# A nanobody against PilP, side chain by side chain

Let's begin with a 125-residue nanobody and the way it sits on PilP, a type IV pilus biogenesis protein from Enterobacteriaceae.

Here is the target: MTASLPSVSEQPTSKNRKELPIIMEINGKDKRLNAVLRMADGRQTSVTTGSQLPGTSVTVKSISLSGVTLSDGTTLTF

And here is the starting design: QVQLQESGGGLVQPGGSLRLSCAASGFTTSKHAMGWFRQAPGKEREFVAASNWSRPRTNYADSVKGRFTISTDNAKNTVYLQMNSLNSGDTAVYYCAAEGSDYYYGSPHFGYLYWGQGTQVTVSS

Predicted complex (target, then binder):
């Protein structure tokens, strides 16, 4: 079913995944990419490296071809 | 040797189509995020399209959505960009890019490690 990746044994439910932002698009220049994210509440927000996610202390660490890395260690992929 | 070789650029009339190819050697497209960027004269190189190896998902710059399609033929180790409904704003050098691990790049940090030489696309009326 869900191909449970080898990383998730500590909290055996799938609840952790349904709250992650979704990458809607990538734009910008090769040194200053932007991403449009859809947040768990349905809001879309445009971010760059260093942007703070709305309502959190989490910031964007990197945006690339593979996805977005966040300051809390989360990796968003397409 | 790790190389990306673009081909398929050329001169095309507005409304026309071109298909770009990017042949990869020295690594496999099935294990790397692949993408296309473009650079018009006097402008910075900008994102066009990407395809993720772990999920066959694609992403496009807003200016090309619905007109361009990225695809990968992993058996040929080649990435394509099909460009339809071209207009003068698409005139640029198009670069293939691969994001991969250069040493132990096992960290979830993302980055670009390899670029092709570029292929010119010119849309002129």
């Amino acid at each position: 079913m869900t191909a449970s990746l080898p990383s998730v044994s500590e909290q055996p439910t799938s609840k952790n995944r349904k709250e992650l932002p979704i990458i809607m698009e990538i734009n910008g220049k090769d040194k200053r990419l932007n991403a449009v994210l859809r947040m768990a509440d349905g809001r879309q927000t445009s971010v760059t490296t260093g942007s703070q996610l709305p309502g959190t202390s989490v910031t964007v660490k990197s945006i690339s071809l593979s996805g977005v890395t966040l300051s809390d260690g989360t990796t968003l992929t397409f | 040797q790790v190389q990306l070789q673009e081909s398929g650029g050329g001169l095309v009339q507005p409304g026309g189509s071109l298909r770009l190819s990017c042949a990869a050697s020295g690594f496999t497209t099935s294990k790397h995020a692949m993408g296309w960027f473009r650079q018009a004269p006097g402008k910075e190189r900008e994102f066009v399209a990407a395809s993720n190896w772990s999920r066959p998902r694609t992403n496009y710059a807003d200016s090309v959505k619905g007109r361009f399609t990225i695809s990968t033929d992993n058996a040929k180790n080649t990435v394509y960009l099909q460009m339809n409904s071209l207009n003068s704003g698409d005139t640029a050098v198009y670069y293939c890019a691969a994001e991969g691990s250069d040493y132990y790049y096992g960290s979830p940090h993302f980055g670009y490690l390899y670029w092709g030489q570029g292929t010119q696309v010119t849309v002129s009326s």

Every structure and every judgment of binding you will meet comes from computation, and none from experiment. Residues are numbered sequentially along each chain, without an antibody numbering scheme.

The nanobody lies sideways, using its framework as well as its binding loops, the CDRs. Framework residues Arg45 and Phe47 make backbone hydrogen bonds with target Asp30 and Gly28, while binder Glu44, Arg45 and Glu46 form salt bridges with target Arg32, Asp30 and Lys29, respectively. Binder Ala33, Phe37, Phe47 and Glu99 gather around target Leu65, and CDR2 reaches the target's last residue, Phe78.

We compare each variant with the baseline, meaning the best design so far.

## CDR1, CDR3 and the target's Leu65 loop

We start with G35S and A97P. Binder Gly35 in CDR1 and Ala97 at the base of CDR3 both just graze target Leu65. According to the prediction, the pair makes the binder worse at holding the target. No reliable pose emerges, so we have no new contacts to inspect. Serine may crowd Leu65, or proline, which lacks a backbone NH, may disturb the base of the loop. We keep the baseline.

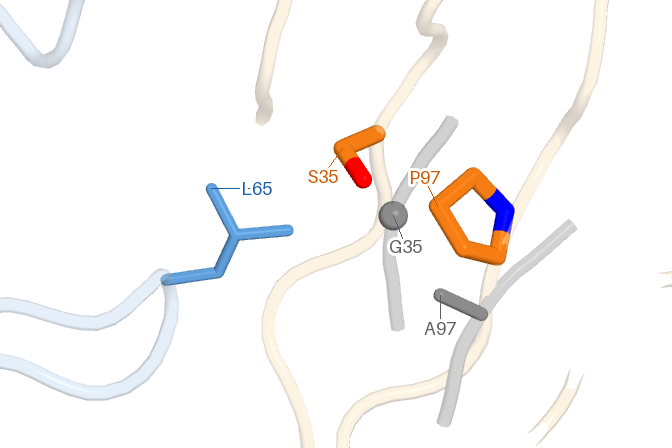
G35S and A97P beside target Leu65, with old side chains in gray, new ones in orange and target residues in blue. In every panel, a dashed line is a polar contact in that particular model; a bond that most other predictions lack is treated as absent in the text.

Next come R55I and F110S. Binder Arg55 in CDR2 brushes target Thr77 and Phe78, while Phe110 in CDR3 rests on target Ser66, Gly67, Thr69 and Thr75. The computed verdict is roughly neutral for binding. Ile55 still brushes Thr77, and Ser110 has no lasting contact. Meanwhile, binder Phe37 picks up target Leu33, and the backbone of binder His109 hydrogen-bonds to target Ser62. These gains may offset the missing ring. Neither change is kept.

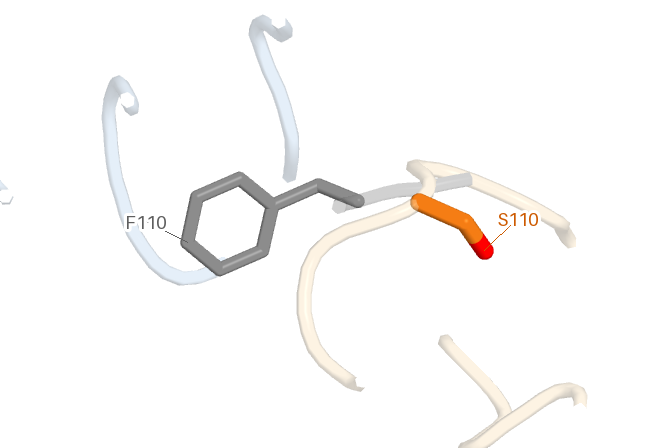
F110S, with the old binder laid onto the new pose and no target residue near enough to draw.

Now G35S is paired with P108D. Binder Gly35 lightly touches target Leu65, and Pro108 in CDR3 has no regular partner. Compared with the baseline, this produces looser predicted binding. The pose is again uncertain. The shared serine is a suspect, although losing proline could also loosen CDR3. The baseline stays.

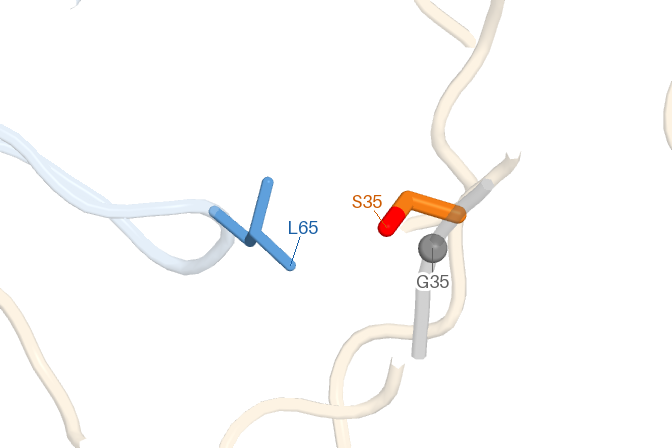
G35S next to target Leu65.

Take G35E with R55Y, replacing the binder glycine beside target Leu65 and the arginine that skims target Thr77 and Phe78. This variant is predicted to be a worse binder than the baseline, and it yields no trustworthy pose. A carboxylate would be an awkward neighbor for leucine, though we cannot separate its effect from the tyrosine's. We set both aside.

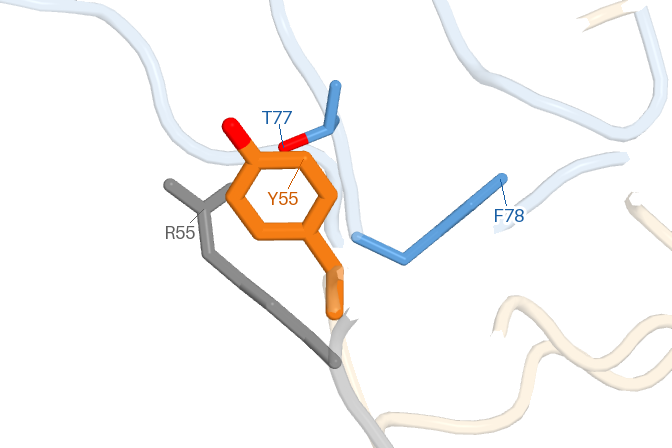
R55Y near target Thr77 and Phe78, with the variant laid onto the earlier design's pose.

G35V and Y112W put valine by target Leu65 and enlarge a CDR3 residue, Tyr112, that has no steady target contact. The variant's modelled engagement with the target likely fades, and its pose is unresolved. Polar, charged and hydrophobic replacements for binder Gly35 have now all accompanied a decline. I read that as a shortage of room, with the caveat that each came with another change. The baseline stands.

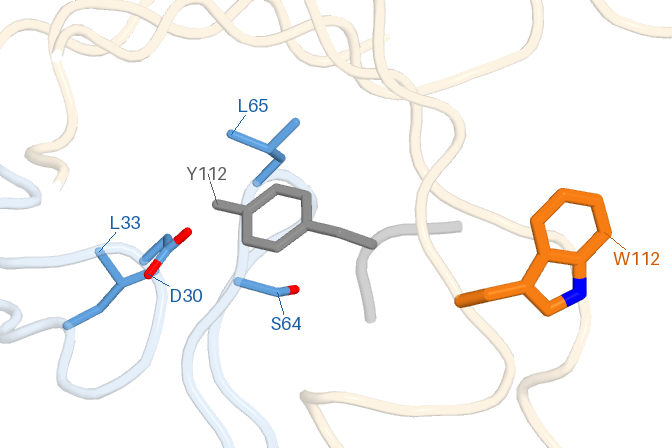
Y112W with target Asp30, Leu33, Ser64 and Leu65, the variant laid onto the earlier design's pose.

Within CDR3, consider F110N and Y112F. Binder Phe110 covers target Ser66, Gly67, Thr69 and Thr75, and Tyr112 has no consistent partner. After these changes, the binder is expected to hold on about as tightly as the baseline does. Asn110 hydrogen-bonds to target Ser62, and Phe112 remains unengaged. In this setting, a polar contact can apparently stand in for the ring's packing. We continue with the starting design.

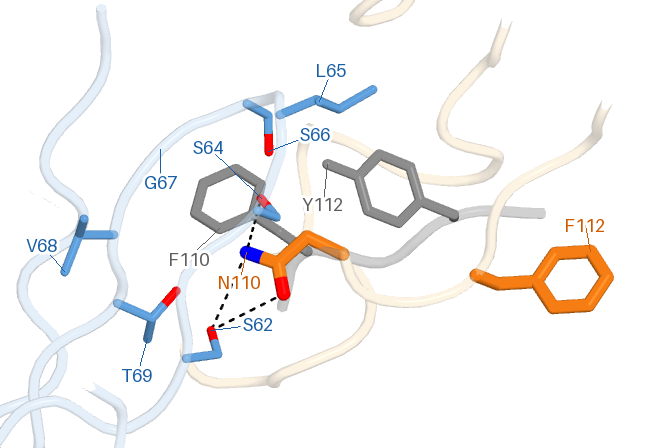
F110N and Y112F beside target Ser62, Ser64 through Val68, and Thr69.

## CDR2 and the target's Ser66

Turn to N52Y and T58R, both in CDR2. Binder Asn52 hydrogen-bonds to the backbone of target Ser66, while Thr58 makes no sustained contact. The prediction is that these changes make the binder better at holding the target. Tyr52 packs against Ser66, and Arg58 finds no partner. The pose shifts, costing binder Ala33 its contact with Ser66 and binder Phe110 its contact with target Thr69. The broad tyrosine ring is a plausible source of the gain, but it is not tested alone. This becomes our baseline.

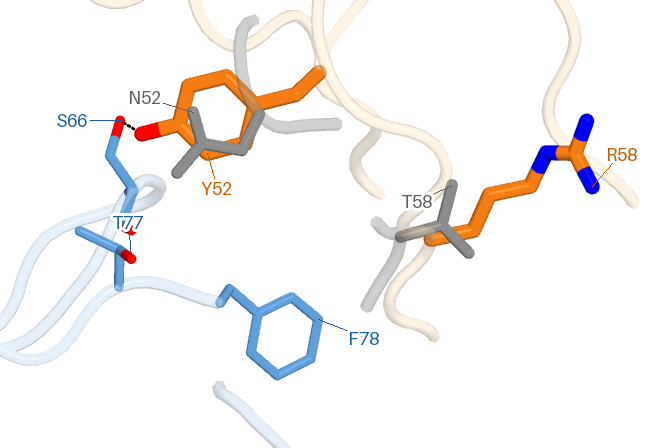
N52Y and T58R near target Ser66, Thr77 and Phe78.

Now we make R55F and E99G. Binder Arg55 only skims target Thr77 and Phe78. Binder Glu99 in CDR3 hydrogen-bonds to the side chains of target Ser64 and Ser66 and the backbone of Leu65 and Ser66, and also leans on Leu65. The computed verdict is strongly destabilizing for binding, with no dependable pose. Glycine cannot supply any of those side-chain hydrogen bonds, so it is the likelier cause. We discard the pair.

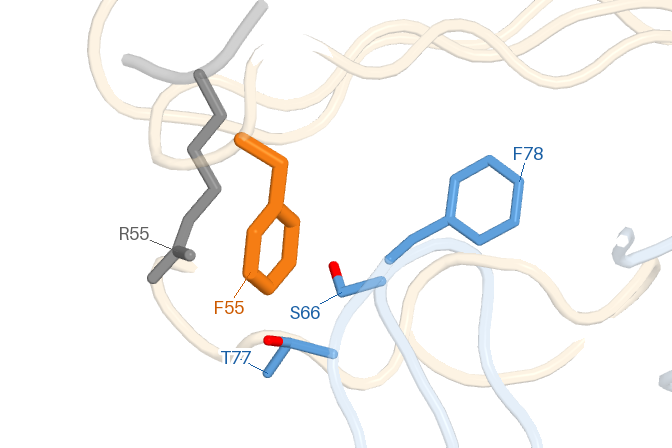
R55F with target Ser66, Thr77 and Phe78, the variant laid onto the earlier design's pose.

This variant combines Y52E, N59K and F110L. Binder Tyr52 lies against target Ser66. Binder Asn59 touches target Glu25 and Phe78 and hydrogen-bonds to the backbone of Ile26, and binder Phe110 sits on target Ser64, Ser66 and Thr75. Against the baseline, the combination produces much looser predicted binding, and no convincing pose. Giving up both rings and an amide may simply disturb too much at once. None of it carries forward.

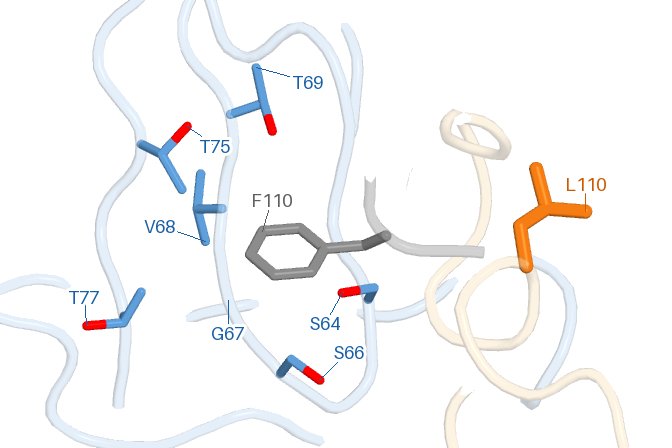
F110L near target Ser64, Ser66 through Thr69, Thr75 and Thr77, with the variant laid onto the earlier design's pose.

Next are R57S and E99D. Binder Arg57 packs against target Phe78, and binder Glu99 hydrogen-bonds along target Ser64 to Ser66. The variant is modelled as a worse binder than the baseline, without a settled pose. Aspartate keeps the charge but is a methylene shorter, so it may not reach the same partners. Serine also offers Phe78 little surface. We leave the baseline alone.

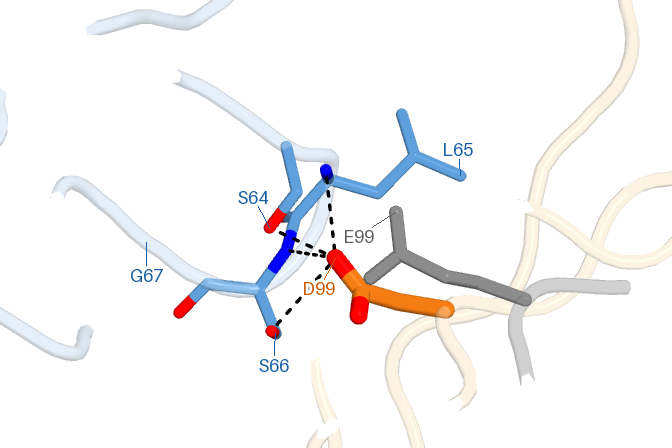
E99D facing target Ser64, Leu65, Ser66 and Gly67.

## The CDR loops and the rim of the interface

D102R, Y104E and Y112G all alter CDR3 residues that make no steady contact with the target. The variant's engagement likely intensifies, going by the prediction. None of the new side chains makes a lasting contact either. The pose shifts, and binder Glu44 loses its salt bridge to target Arg32. The contacts do not explain the gain, though an altered loop shape is one possibility. We adopt all three changes.

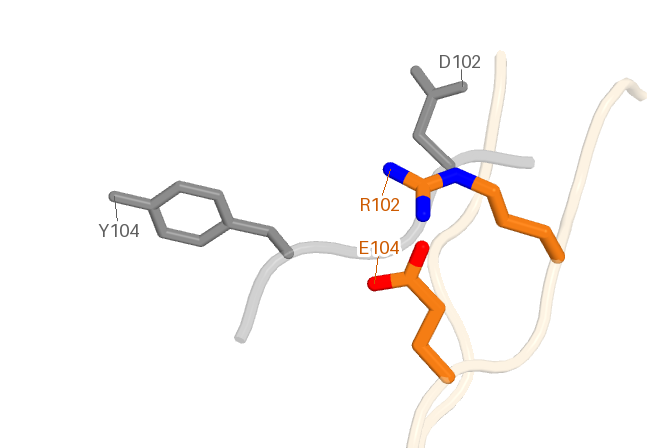
D102R and Y104E, with the old binder laid onto the new pose and no target residue close enough to show.

Then we have K31D and L113I. Binder Lys31 in CDR1 has no regular partner, and Leu113 in CDR3 presses on target Leu65. After these changes, the binder is predicted to hold on more tightly than the baseline does. Asp31 stays unengaged, while Ile113 keeps the Leu65 contact.

The pose moves again. Binder Ala33 settles onto target Leu65 and Ser66, and binder Glu44 recovers its salt bridge with target Arg32. In exchange, binder Tyr52 lets go of Leu65, including a hydrogen bond to its backbone, and binder Phe110 leaves target Ser64. Isoleucine's different branching may help reseat the binder, but the charge reversal could matter too. This is the new baseline.

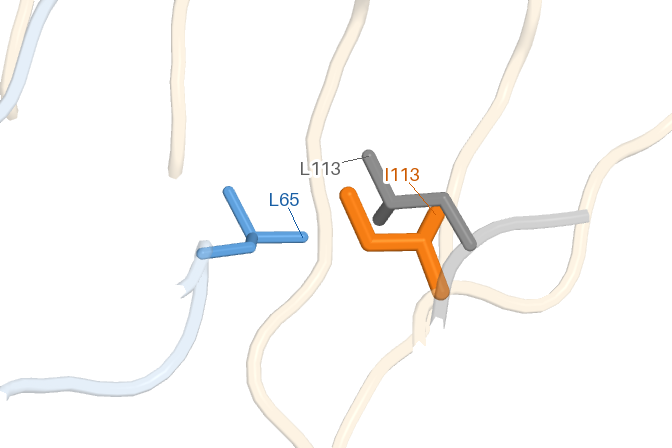
L113I against target Leu65.

Now consider R57F and S101P. Binder Arg57 packs on target Phe78 and hydrogen-bonds to the backbone of target Met24, while binder Ser101 has no persistent contact. According to the prediction, the pair makes the binder better at holding the target. Phe57 gives up the hydrogen bond but keeps Phe78, and Pro101 has no steady partner. Binder Trp53 and Phe110 gain packing on target Ser66, and Trp53 adds a hydrogen bond to the Phe78 backbone. Ring-to-ring packing may suit this spot, and proline may stiffen CDR3. Both changes go forward.

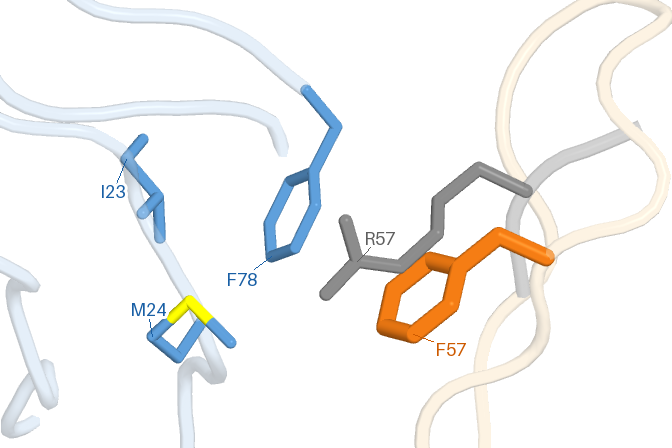
R57F with target Ile23, Met24 and Phe78.

Y52N and F110E replace two aromatic rings. By now, binder Tyr52 rests on target Phe78, and binder Phe110 covers target Ser66, Gly67, Val68 and Thr75. The computed verdict is strongly destabilizing for binding. Asn52 still touches Phe78, but Glu110 holds nothing steadily. The binder's Ala33 loses Ser66, its Trp53 loses the Phe78 hydrogen bond, and its Glu99 stops packing on target Leu65.

There are gains, as binder Phe47 and Asn59 reach target Ile26 and binder Ser54 bonds to the Phe78 backbone, but they evidently fall short. Since position 110 earlier tolerated serine and asparagine, the cost may lie in the charge, the altered pose or the loss of Tyr52. We keep the baseline.

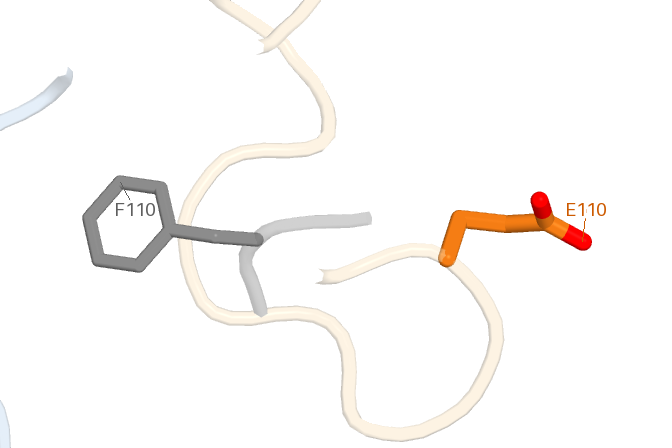
F110E, with the old binder laid onto the new pose and no target residue within drawing range.

We move to A33Q and R102L. Binder Ala33 fits against target Leu65 and Ser66, and binder Arg102 now hydrogen-bonds to the backbone of target Phe78. Compared with the baseline, these changes produce far looser predicted binding. Gln33 touches the same residues, while Leu102 has no lasting contact. The pose shifts, and binder Phe47 gains target Ile26, but binder Trp53 and Phe110 both leave Ser66, and Trp53 loses its bond to Phe78. Glutamine may wedge the surfaces apart, and leucine's side chain cannot donate a hydrogen bond. Neither is retained.

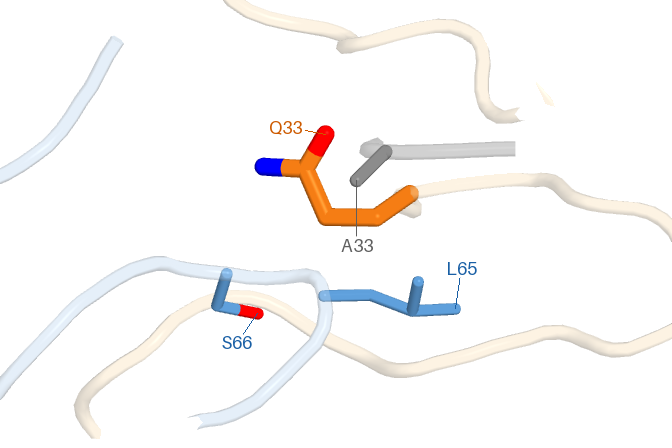
A33Q against target Leu65 and Ser66.

Here are N59K and I113V. Binder Asn59 touches target Glu25 and hydrogen-bonds to the backbone of Ile26, and binder Ile113 packs against target Leu65. This variant is predicted to be a far worse binder than the baseline, and no credible pose appears. Lysine looks attractive beside Glu25, yet both variants containing it fare badly, perhaps because it cannot reproduce asparagine's backbone bond. Valine may also leave a gap by Leu65. The baseline holds.

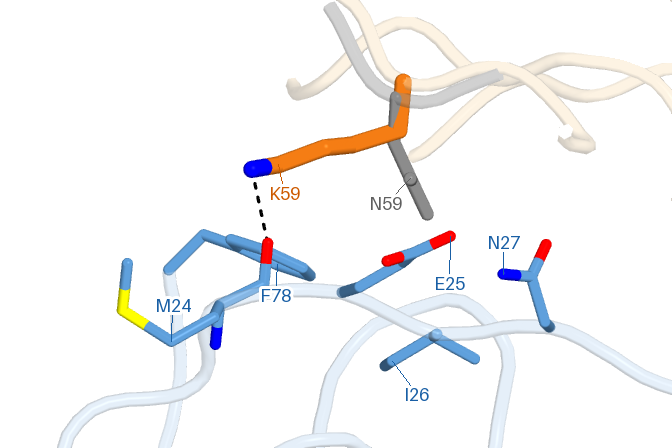
N59K near target Met24, Glu25, Ile26, Asn27 and Phe78.

## The whole interface

The best design overall is the baseline reached with R57F and S101P, which also carries K31D, N52Y, T58R, D102R, Y104E, Y112G and L113I. It is predicted to bind far better than the starting design, with a confidently modelled interface.

Its sequence is: QVQLQESGGGLVQPGGSLRLSCAASGFTTSDHAMGWFRQAPGKEREFVAASYWSRPFRNYADSVKGRFTISTDNAKNTVYLQMNSLNSGDTAVYYCAAEGPRYEYGSPHFGGIYWGQGTQVTVSS

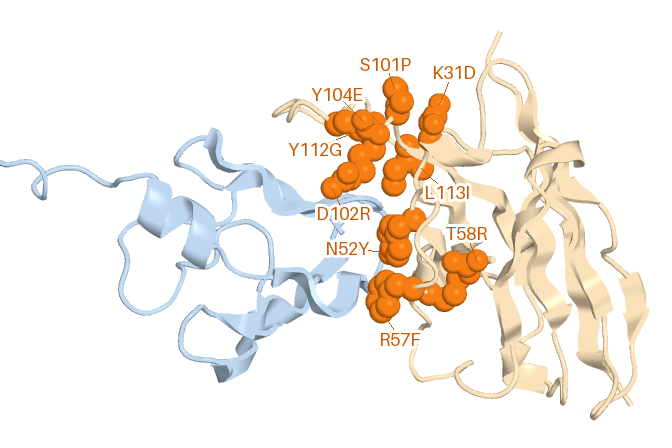
The final complex, with the target in pale blue, the binder in pale orange and side chains that differ from the start as orange spheres.

So what does this target want? The predictions favor a close nonpolar surround for target Leu65, supplied by binder Ala33, Phe37, Phe47 and Ile113, with glycine left at position 35. They favor a full-length glutamate at binder position 99 to hydrogen-bond along target Ser64 to Ser66, and asparagine at 59 for the backbone of target Ile26.

At target Phe78, they favor aromatic packing from binder Tyr52 and Phe57, with backbone hydrogen bonds from Trp53 and Arg102. Binder Phe110 covers the patch from target Ser66 to Val68 and Thr75, though it was replaceable early on. The framework at positions 44 to 47 supplies backbone bonds and salt bridges to the target loop from Gly28 to Arg32, but no variant tests those residues.

The predictions argue against added bulk at binder positions 33 and 35, a shorter side chain at 99, lysine at 59, and removing the rings at 52 and 110 together. Every variant combines changes, so take each of these preferences as an inference.